# A nanobody against a terpene synthase metal-binding domain

The starting design is a 122-residue nanobody that sits across a largely helical surface of a terpene synthase metal-binding domain-containing protein from Pentapetalae. All structures and binding effects described here are computed, and experiments would be needed to confirm them.

Target sequence: MANDDMYDTYGSLDEVELFTDAVKRWDTGAMVKLPCYMQICYLAMFNFGNDLAYYDLKIHGLNLLSNIKNEVANNVLGYFEFFLFL

Starting nanobody: QVQLQESGGGLVQPGGSLRLSCSASGSISKLLEMGWYRQALGKQRELVANIFIDGQTDYIDSVKGRFTISRDNAKNMVYLQMNSLKPEDTAVYFCNAIDLIDVEDLEFEDYWGQGTQVTVSS

Predicted structure:
Amino acid sequence: MANDDMYDTYGSLDEVELFTDAVKRWDTGAMVKLPCYMQICYLAMFNFGNDLAYYDLKIHGLNLLSNIKNEVANNVLGYFEFFLFL
Amino acid sequence: QVQLQESGGGLVQPGGSLRLSCSASGSISKLLEMGWYRQALGKQRELVANIFIDGQTDYIDSVKGRFTISRDNAKNMVYLQMNSLKPEDTAVYFCNAIDLIDVEDLEFEDYWGQGTQVTVSS
């Protein structure tokens, strides 16, 4: 049975809290405390959210950036895992 | 391609209620957003309500408290419950969806239904 070294438990919870705070701030300055692999996932999520917001603005004339930030922040682990395993 | 099919429009008296439904079918990847827009005679199409895949909603001010958007992700359905209808709600209502068609390149595509007429007679 393979151990899952990525799930060393309490460090992962603290990192998730820091990651969630960085997502809520929605800027690159908020991620400087995170490990490199999490910074990569943060930037992927940041780019995704900005690209969707740009699409809504360009195509529909709607500024939904705040809503999209909430969408990502309401499912941080889901988006983190989604981009981590691309 | 995604096809959107609306139903539930009609004629109602002021204060009445209608429920609009929209089904999405075809080559669906991930419907990030679904929404309802309306276009009254002689006016530009406007957002009414939008719902994200996680269930977060957004409404224009004039319908807050009267309209409720919801979605069933398993059935690829979006609904608009319209209560306390007013003559100014008279319009053609269009379903819209935004699909994430390419994850690696972050490509989106939007789709529109044909529209369903809602008429609130005074």

Numbering is sequential along each chain, not by an antibody scheme. The nanobody's L32 in CDR1 and F108 in CDR3 rest on the target's F48 and L52, with CDR3 extending to target Y55, F82 and L86. CDR2 lies along the target stretch from L64 to N74, while framework residues Y37, L47 and W112 cover target H60 and L62. Two pairs of acids sit close together: nanobody E33 with target D56, and nanobody D54 with target E71.

Each variant carries one new edit to the nanobody and is compared with the reference, the best design so far.

## CDR2 and neighbouring CDR1

D54→Q, in CDR2, is predicted to stabilize the complex substantially. The aspartate hydrogen-bonds to target N74 but presses its negative charge against target E71. Glutamine gives up the N74 bond, makes a backbone hydrogen bond with E71 and packs against E71, N75 and Y79. The nanobody's G55 also gains a backbone bond to E71, and its D110 now touches target I59. A neutral, flexible side chain probably relieves the repulsion and lets the loop settle. This variant becomes the reference.

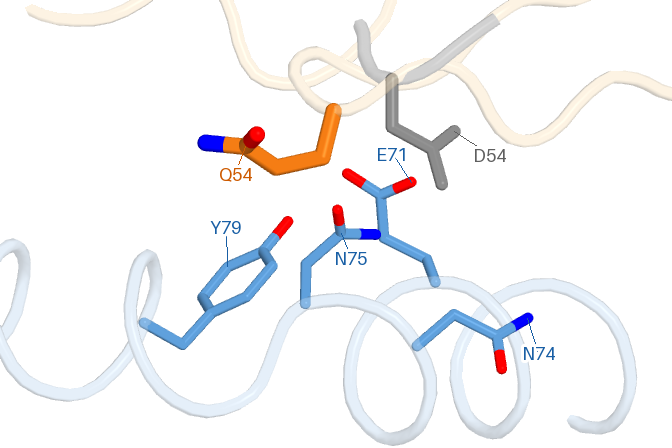
D54→Q beside target E71, N74, N75 and Y79, with the old side chain in gray, the new one in orange and target residues in blue. These views use one predicted model apiece and draw its polar contacts as dashes; the description keeps to bonds found in a majority of the models.

Next door, I53→V leaves predicted stability about the same. Isoleucine only grazes target E71 and Y79, so trimming a methyl group sacrifices little. The valine variant shows a backbone hydrogen bond to E71, but no clear benefit follows, and I53 stays.

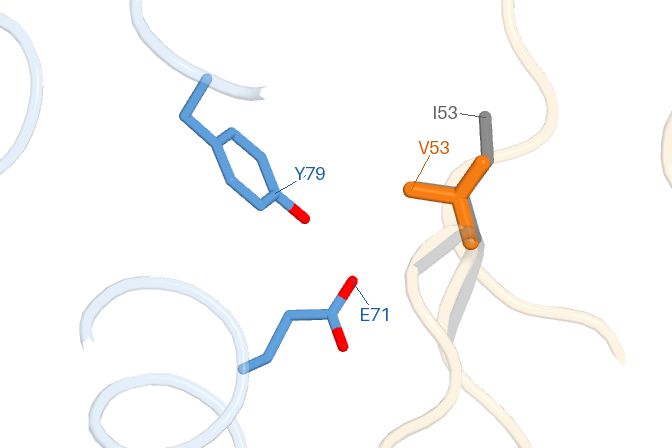
I53→V with target E71 and Y79.

Further along CDR2, D58→N makes no appreciable difference to the prediction. Aspartate and asparagine have nearly the same shape, and both lie against target N67. This partner is neutral, so there is presumably no repulsion for the amide to relieve. The reference keeps D58.

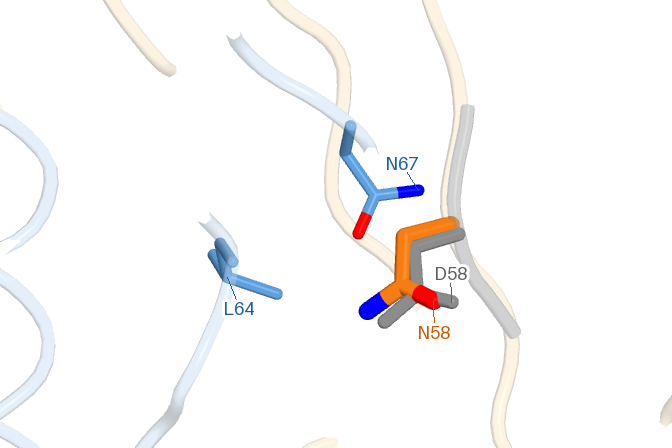
D58→N near target L64 and N67.

In CDR1, K30→Y is also predicted to be neutral. The lysine already packs against target F82, and tyrosine simply takes over that contact. An aromatic pair might look attractive, but lysine's long hydrocarbon stem may serve just as well here. The edit is not kept.

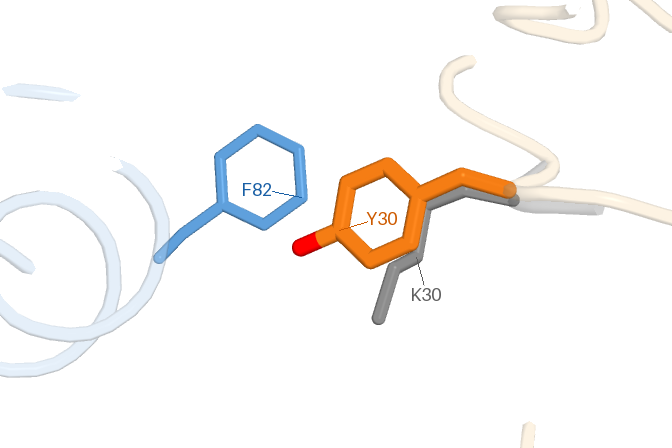
K30→Y next to target F82.

Back in CDR2, I53→F has no clear effect on computed stability. Where isoleucine skims target E71 and Y79, phenylalanine shows the same backbone bond to E71 as valine, and its ring adds no packing. With smaller and larger residues equally tolerated, this side chain seems to contribute little, and isoleucine remains.

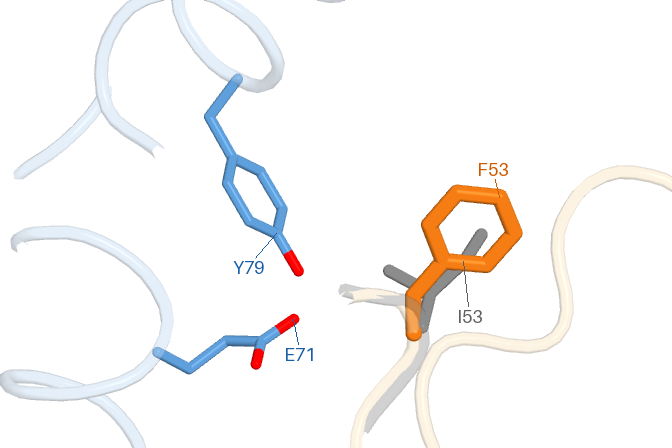
I53→F alongside target E71 and Y79.

## The surface around target F48 and E71

The CDR1 edit L32→V is predicted to stabilize the complex. Valine touches the same target residues as leucine, F48 and L52, and the new contacts appear around it: the nanobody's F52 and I98 now reach target L52, and its L100 reaches target F48. The likely explanation is that a shorter side chain preserves the hydrophobic contact while letting its neighbours close in. The reference now carries both Q54 and V32.

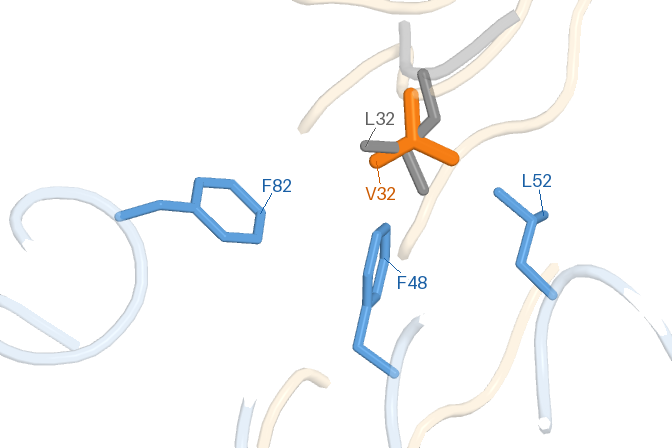
L32→V among target F48, L52 and F82.

With Q54→W in CDR2, the prediction is a strong destabilization. Glutamine lies along target E71, N75 and Y79, whereas tryptophan packs on F48, I68, Y79 and F82 and hydrogen-bonds to Y79. Some contacts appear elsewhere too, including nanobody I53 with target F82. However, the backbone bonds to E71 from positions 53 and 54, both present in the current reference, disappear, and nanobody F52 loses target N67 and E71.

The bulky ring apparently reaches the aromatic patch at the cost of unseating CDR2. Since tryptophan is also uncharged, removing the original acid is not enough; the replacement probably has to fit the loop's position against E71 as well. Q54 is retained.

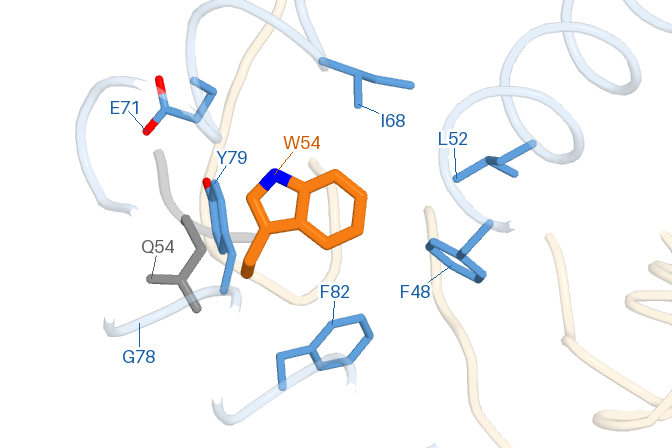
Q54→W with target F48, I68, E71, Y79 and F82.

## CDR2 at target N67

D58→S is predicted neither to stabilize nor to destabilize the complex. Aspartate packs on target N67, while the shorter serine only brushes N67 and L64. That this contact can fade at so little cost suggests it bears little load. The reference is unchanged.

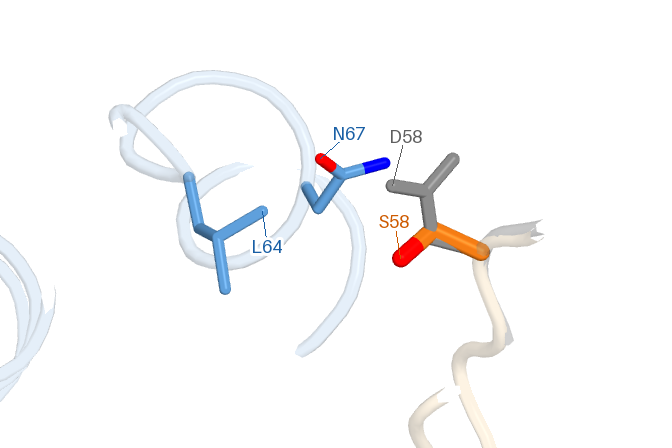
D58→S facing target L64 and N67.

Lengthening the same side chain with D58→E again gives essentially the same predicted stability. Glutamate keeps the packing on target N67 and adds a hydrogen bond to it, which may do little more than replace a bond to water. Asparagine, serine and glutamate are thus all tolerated, and none displaces D58.

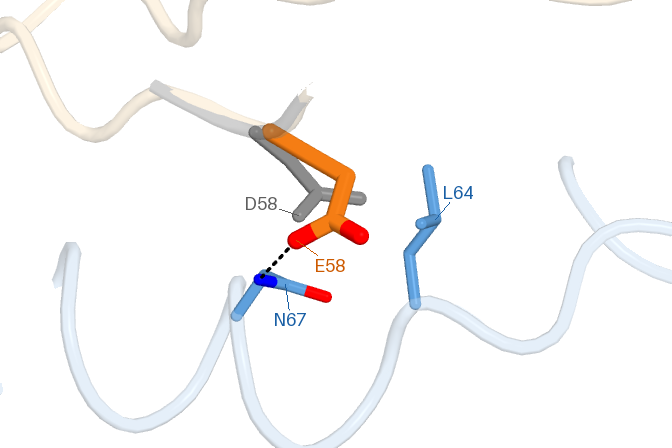
D58→E with target L64 and N67.

## CDR3 and the adjoining framework

V103→I, in CDR3, leaves the complex about as stable as the reference in the prediction. Valine packs on target F83 and L86, near the end of the target chain, and isoleucine extends the contact to F82. The chemistry suits this hydrophobic patch, but the added reach brings no evident return, so valine stays.

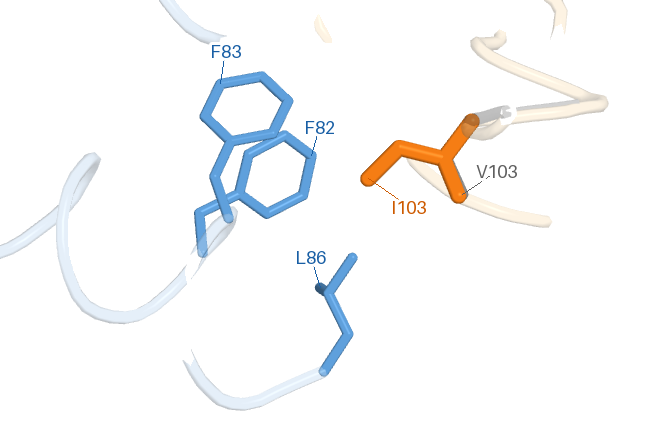
V103→I against target F82, F83 and L86.

D110→H, near the end of CDR3, is predicted to destabilize the complex severely. In the reference, the aspartate makes a backbone hydrogen bond with target Y55, packs on Y55 and I59, and hydrogen-bonds to target H60. Histidine keeps all of this except the bond to H60. A carboxylate is a good partner for a histidine side chain, and a second imidazole may be unable to stand in for it.

The changes extend to CDR2, where nanobody F52 loses target L64, and I53 and G55 lose their backbone bonds to target E71. New contacts from nanobody Q54 to target G78 and nanobody Q56 to target N74 do not compensate. This suggests that D110 helps position the whole nanobody, and it is kept.

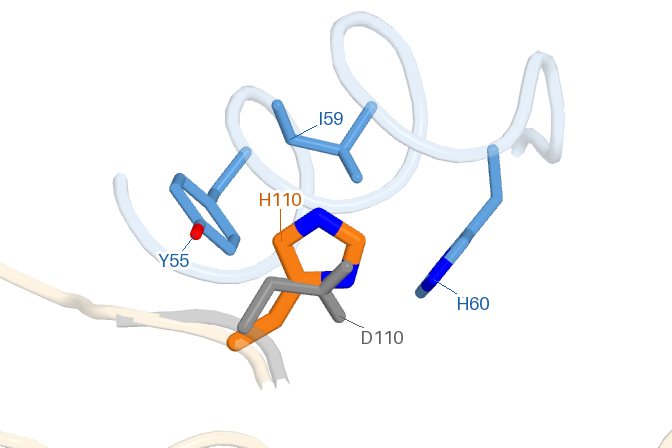
D110→H beside target Y55, I59 and H60.

No real shift in stability is predicted for L106→F in CDR3. Leucine packs on target N47, F48 and D51, and phenylalanine adds F83 to these. At the same time the nanobody's V103 loses F83, so one contact may simply be traded for another. Leucine remains in the reference.

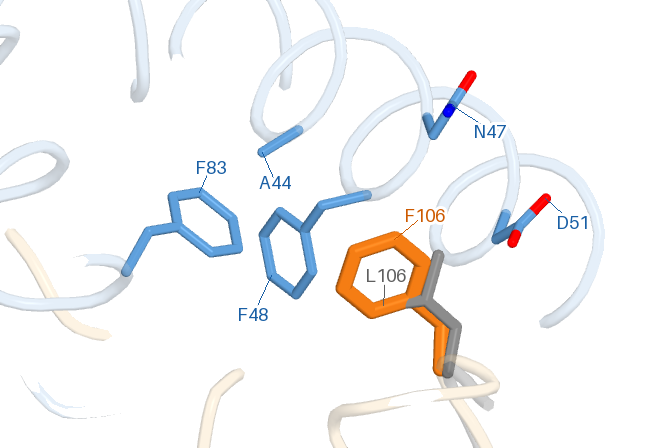
L106→F with target N47, F48, D51 and F83.

Shortening the CDR3 valine with V103→A has little predicted consequence. Alanine keeps target L86 but no longer reaches F83, and nanobody L100 loses its contact with target F48. These contacts appear to be dispensable, although shedding them offers no advantage and the edit is dropped.

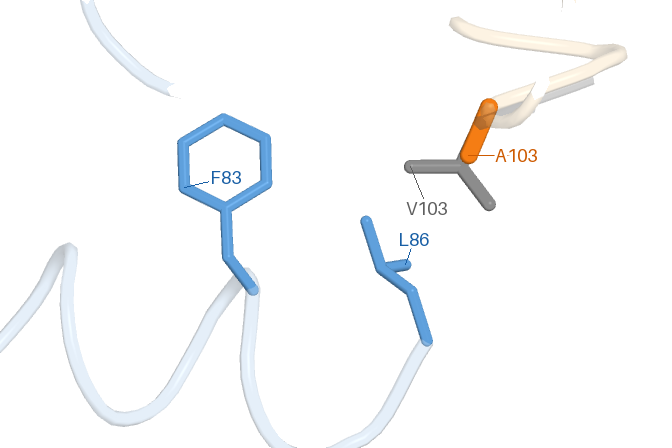
V103→A near target F83 and L86.

V103→L likewise comes out level with the reference in computed stability. Of valine's two target partners, leucine keeps F83 and loses L86, the reverse of alanine. All the aliphatic residues tried here fare alike, which points to a forgiving edge of the interface. V103 stays.

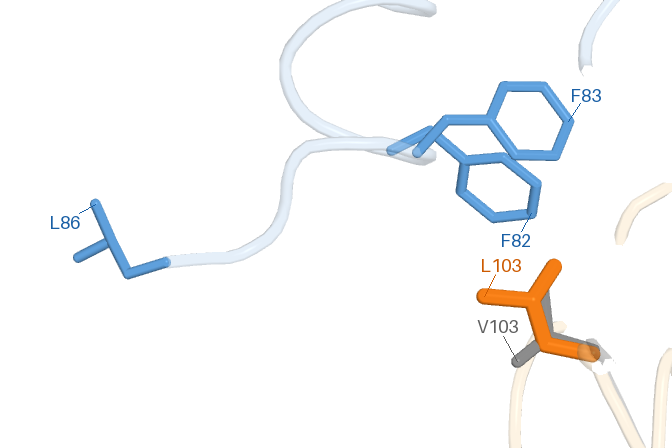
V103→L with target F82, F83 and L86.

At the base of CDR3, N96→E is predicted to leave stability largely unaltered. Asparagine scarcely reaches target H60, whereas glutamate packs against it and forms a hydrogen bond. Nanobody V32 and Q54 also pick up target F82 and G78, respectively. The contacts alone do not explain the lack of gain, though H60 already has an acidic partner in nanobody D110 and may have little use for another. N96 is retained.

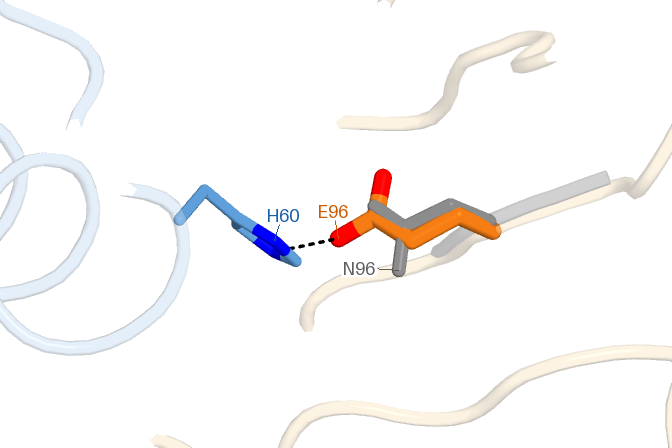
N96→E next to target H60.

## Opposite target D51 and D56

For E33→W in CDR1, the prediction is a large destabilization. The glutamate sits close to target D56, so removing its charge might be expected to help. The tryptophan variant, however, cannot be placed on the target with confidence, leaving no reliable new contacts to interpret. The ring may be too large for this site, but that is conjecture, and smaller neutral residues remain untested. The reference keeps E33.

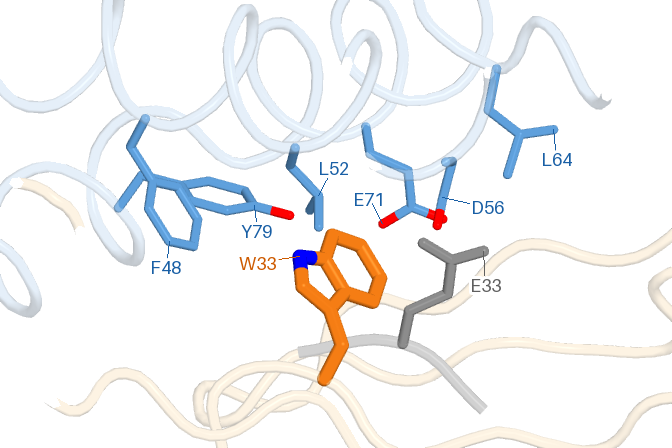
E33→W with surrounding target residues including F48, L52, D56 and E71.

In CDR3, L106→D produces no clear change in predicted stability. Leucine's packing on target N47 and F48 is lost. Aspartate hydrogen-bonds to the backbone of F48 and still touches target D51, now placing like charges together. The bond may offset these costs, or, since phenylalanine is also tolerated, the position may simply matter little. The edit is not carried forward.

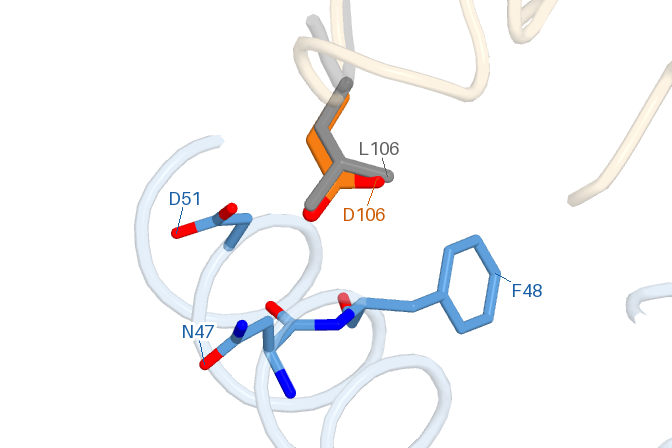
L106→D beside target N47, F48 and D51.

## What this target wants from a binder

The best design overall combines D54→Q and L32→V. It is predicted to form a much more stable complex than the starting nanobody, although the modelled interface is only moderately certain.

Final nanobody: QVQLQESGGGLVQPGGSLRLSCSASGSISKLVEMGWYRQALGKQRELVANIFIQGQTDYIDSVKGRFTISRDNAKNMVYLQMNSLKPEDTAVYFCNAIDLIDVEDLEFEDYWGQGTQVTVSS

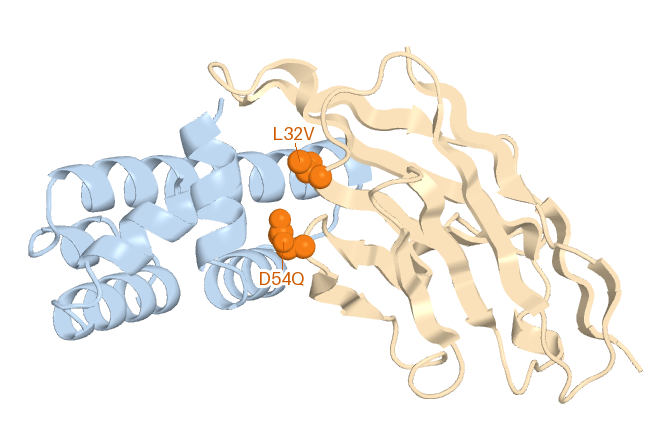
The final complex, with the target in pale blue, the nanobody in pale orange and the side chains that differ from the start as orange spheres.

The predictions favor close hydrophobic packing over target F48, L52 and Y55. A compact valine at nanobody position 32 suits this surface, alongside the nanobody's F52, I98, L100 and F108, whose roles are inferred from contacts alone. At target E71, they favor a neutral, flexible glutamine at nanobody position 54, with CDR2 seated to make backbone hydrogen bonds through residues 53 to 56. At target H60, they favor keeping the nanobody's D110, in a region also covered by its framework Y37 and W112.

Nanobody positions 30, 53, 58, 96, 103 and 106 tolerate the substitutions tried, and extra contacts there bring no clear predicted gain. The choices to avoid are aspartate at 54, tryptophan at 54 or 33, and histidine at 110. Like charges need judging site by site: the pair at target E71 appears costly, the one introduced at target D51 is tolerated, and the one at target D56 remains an open question.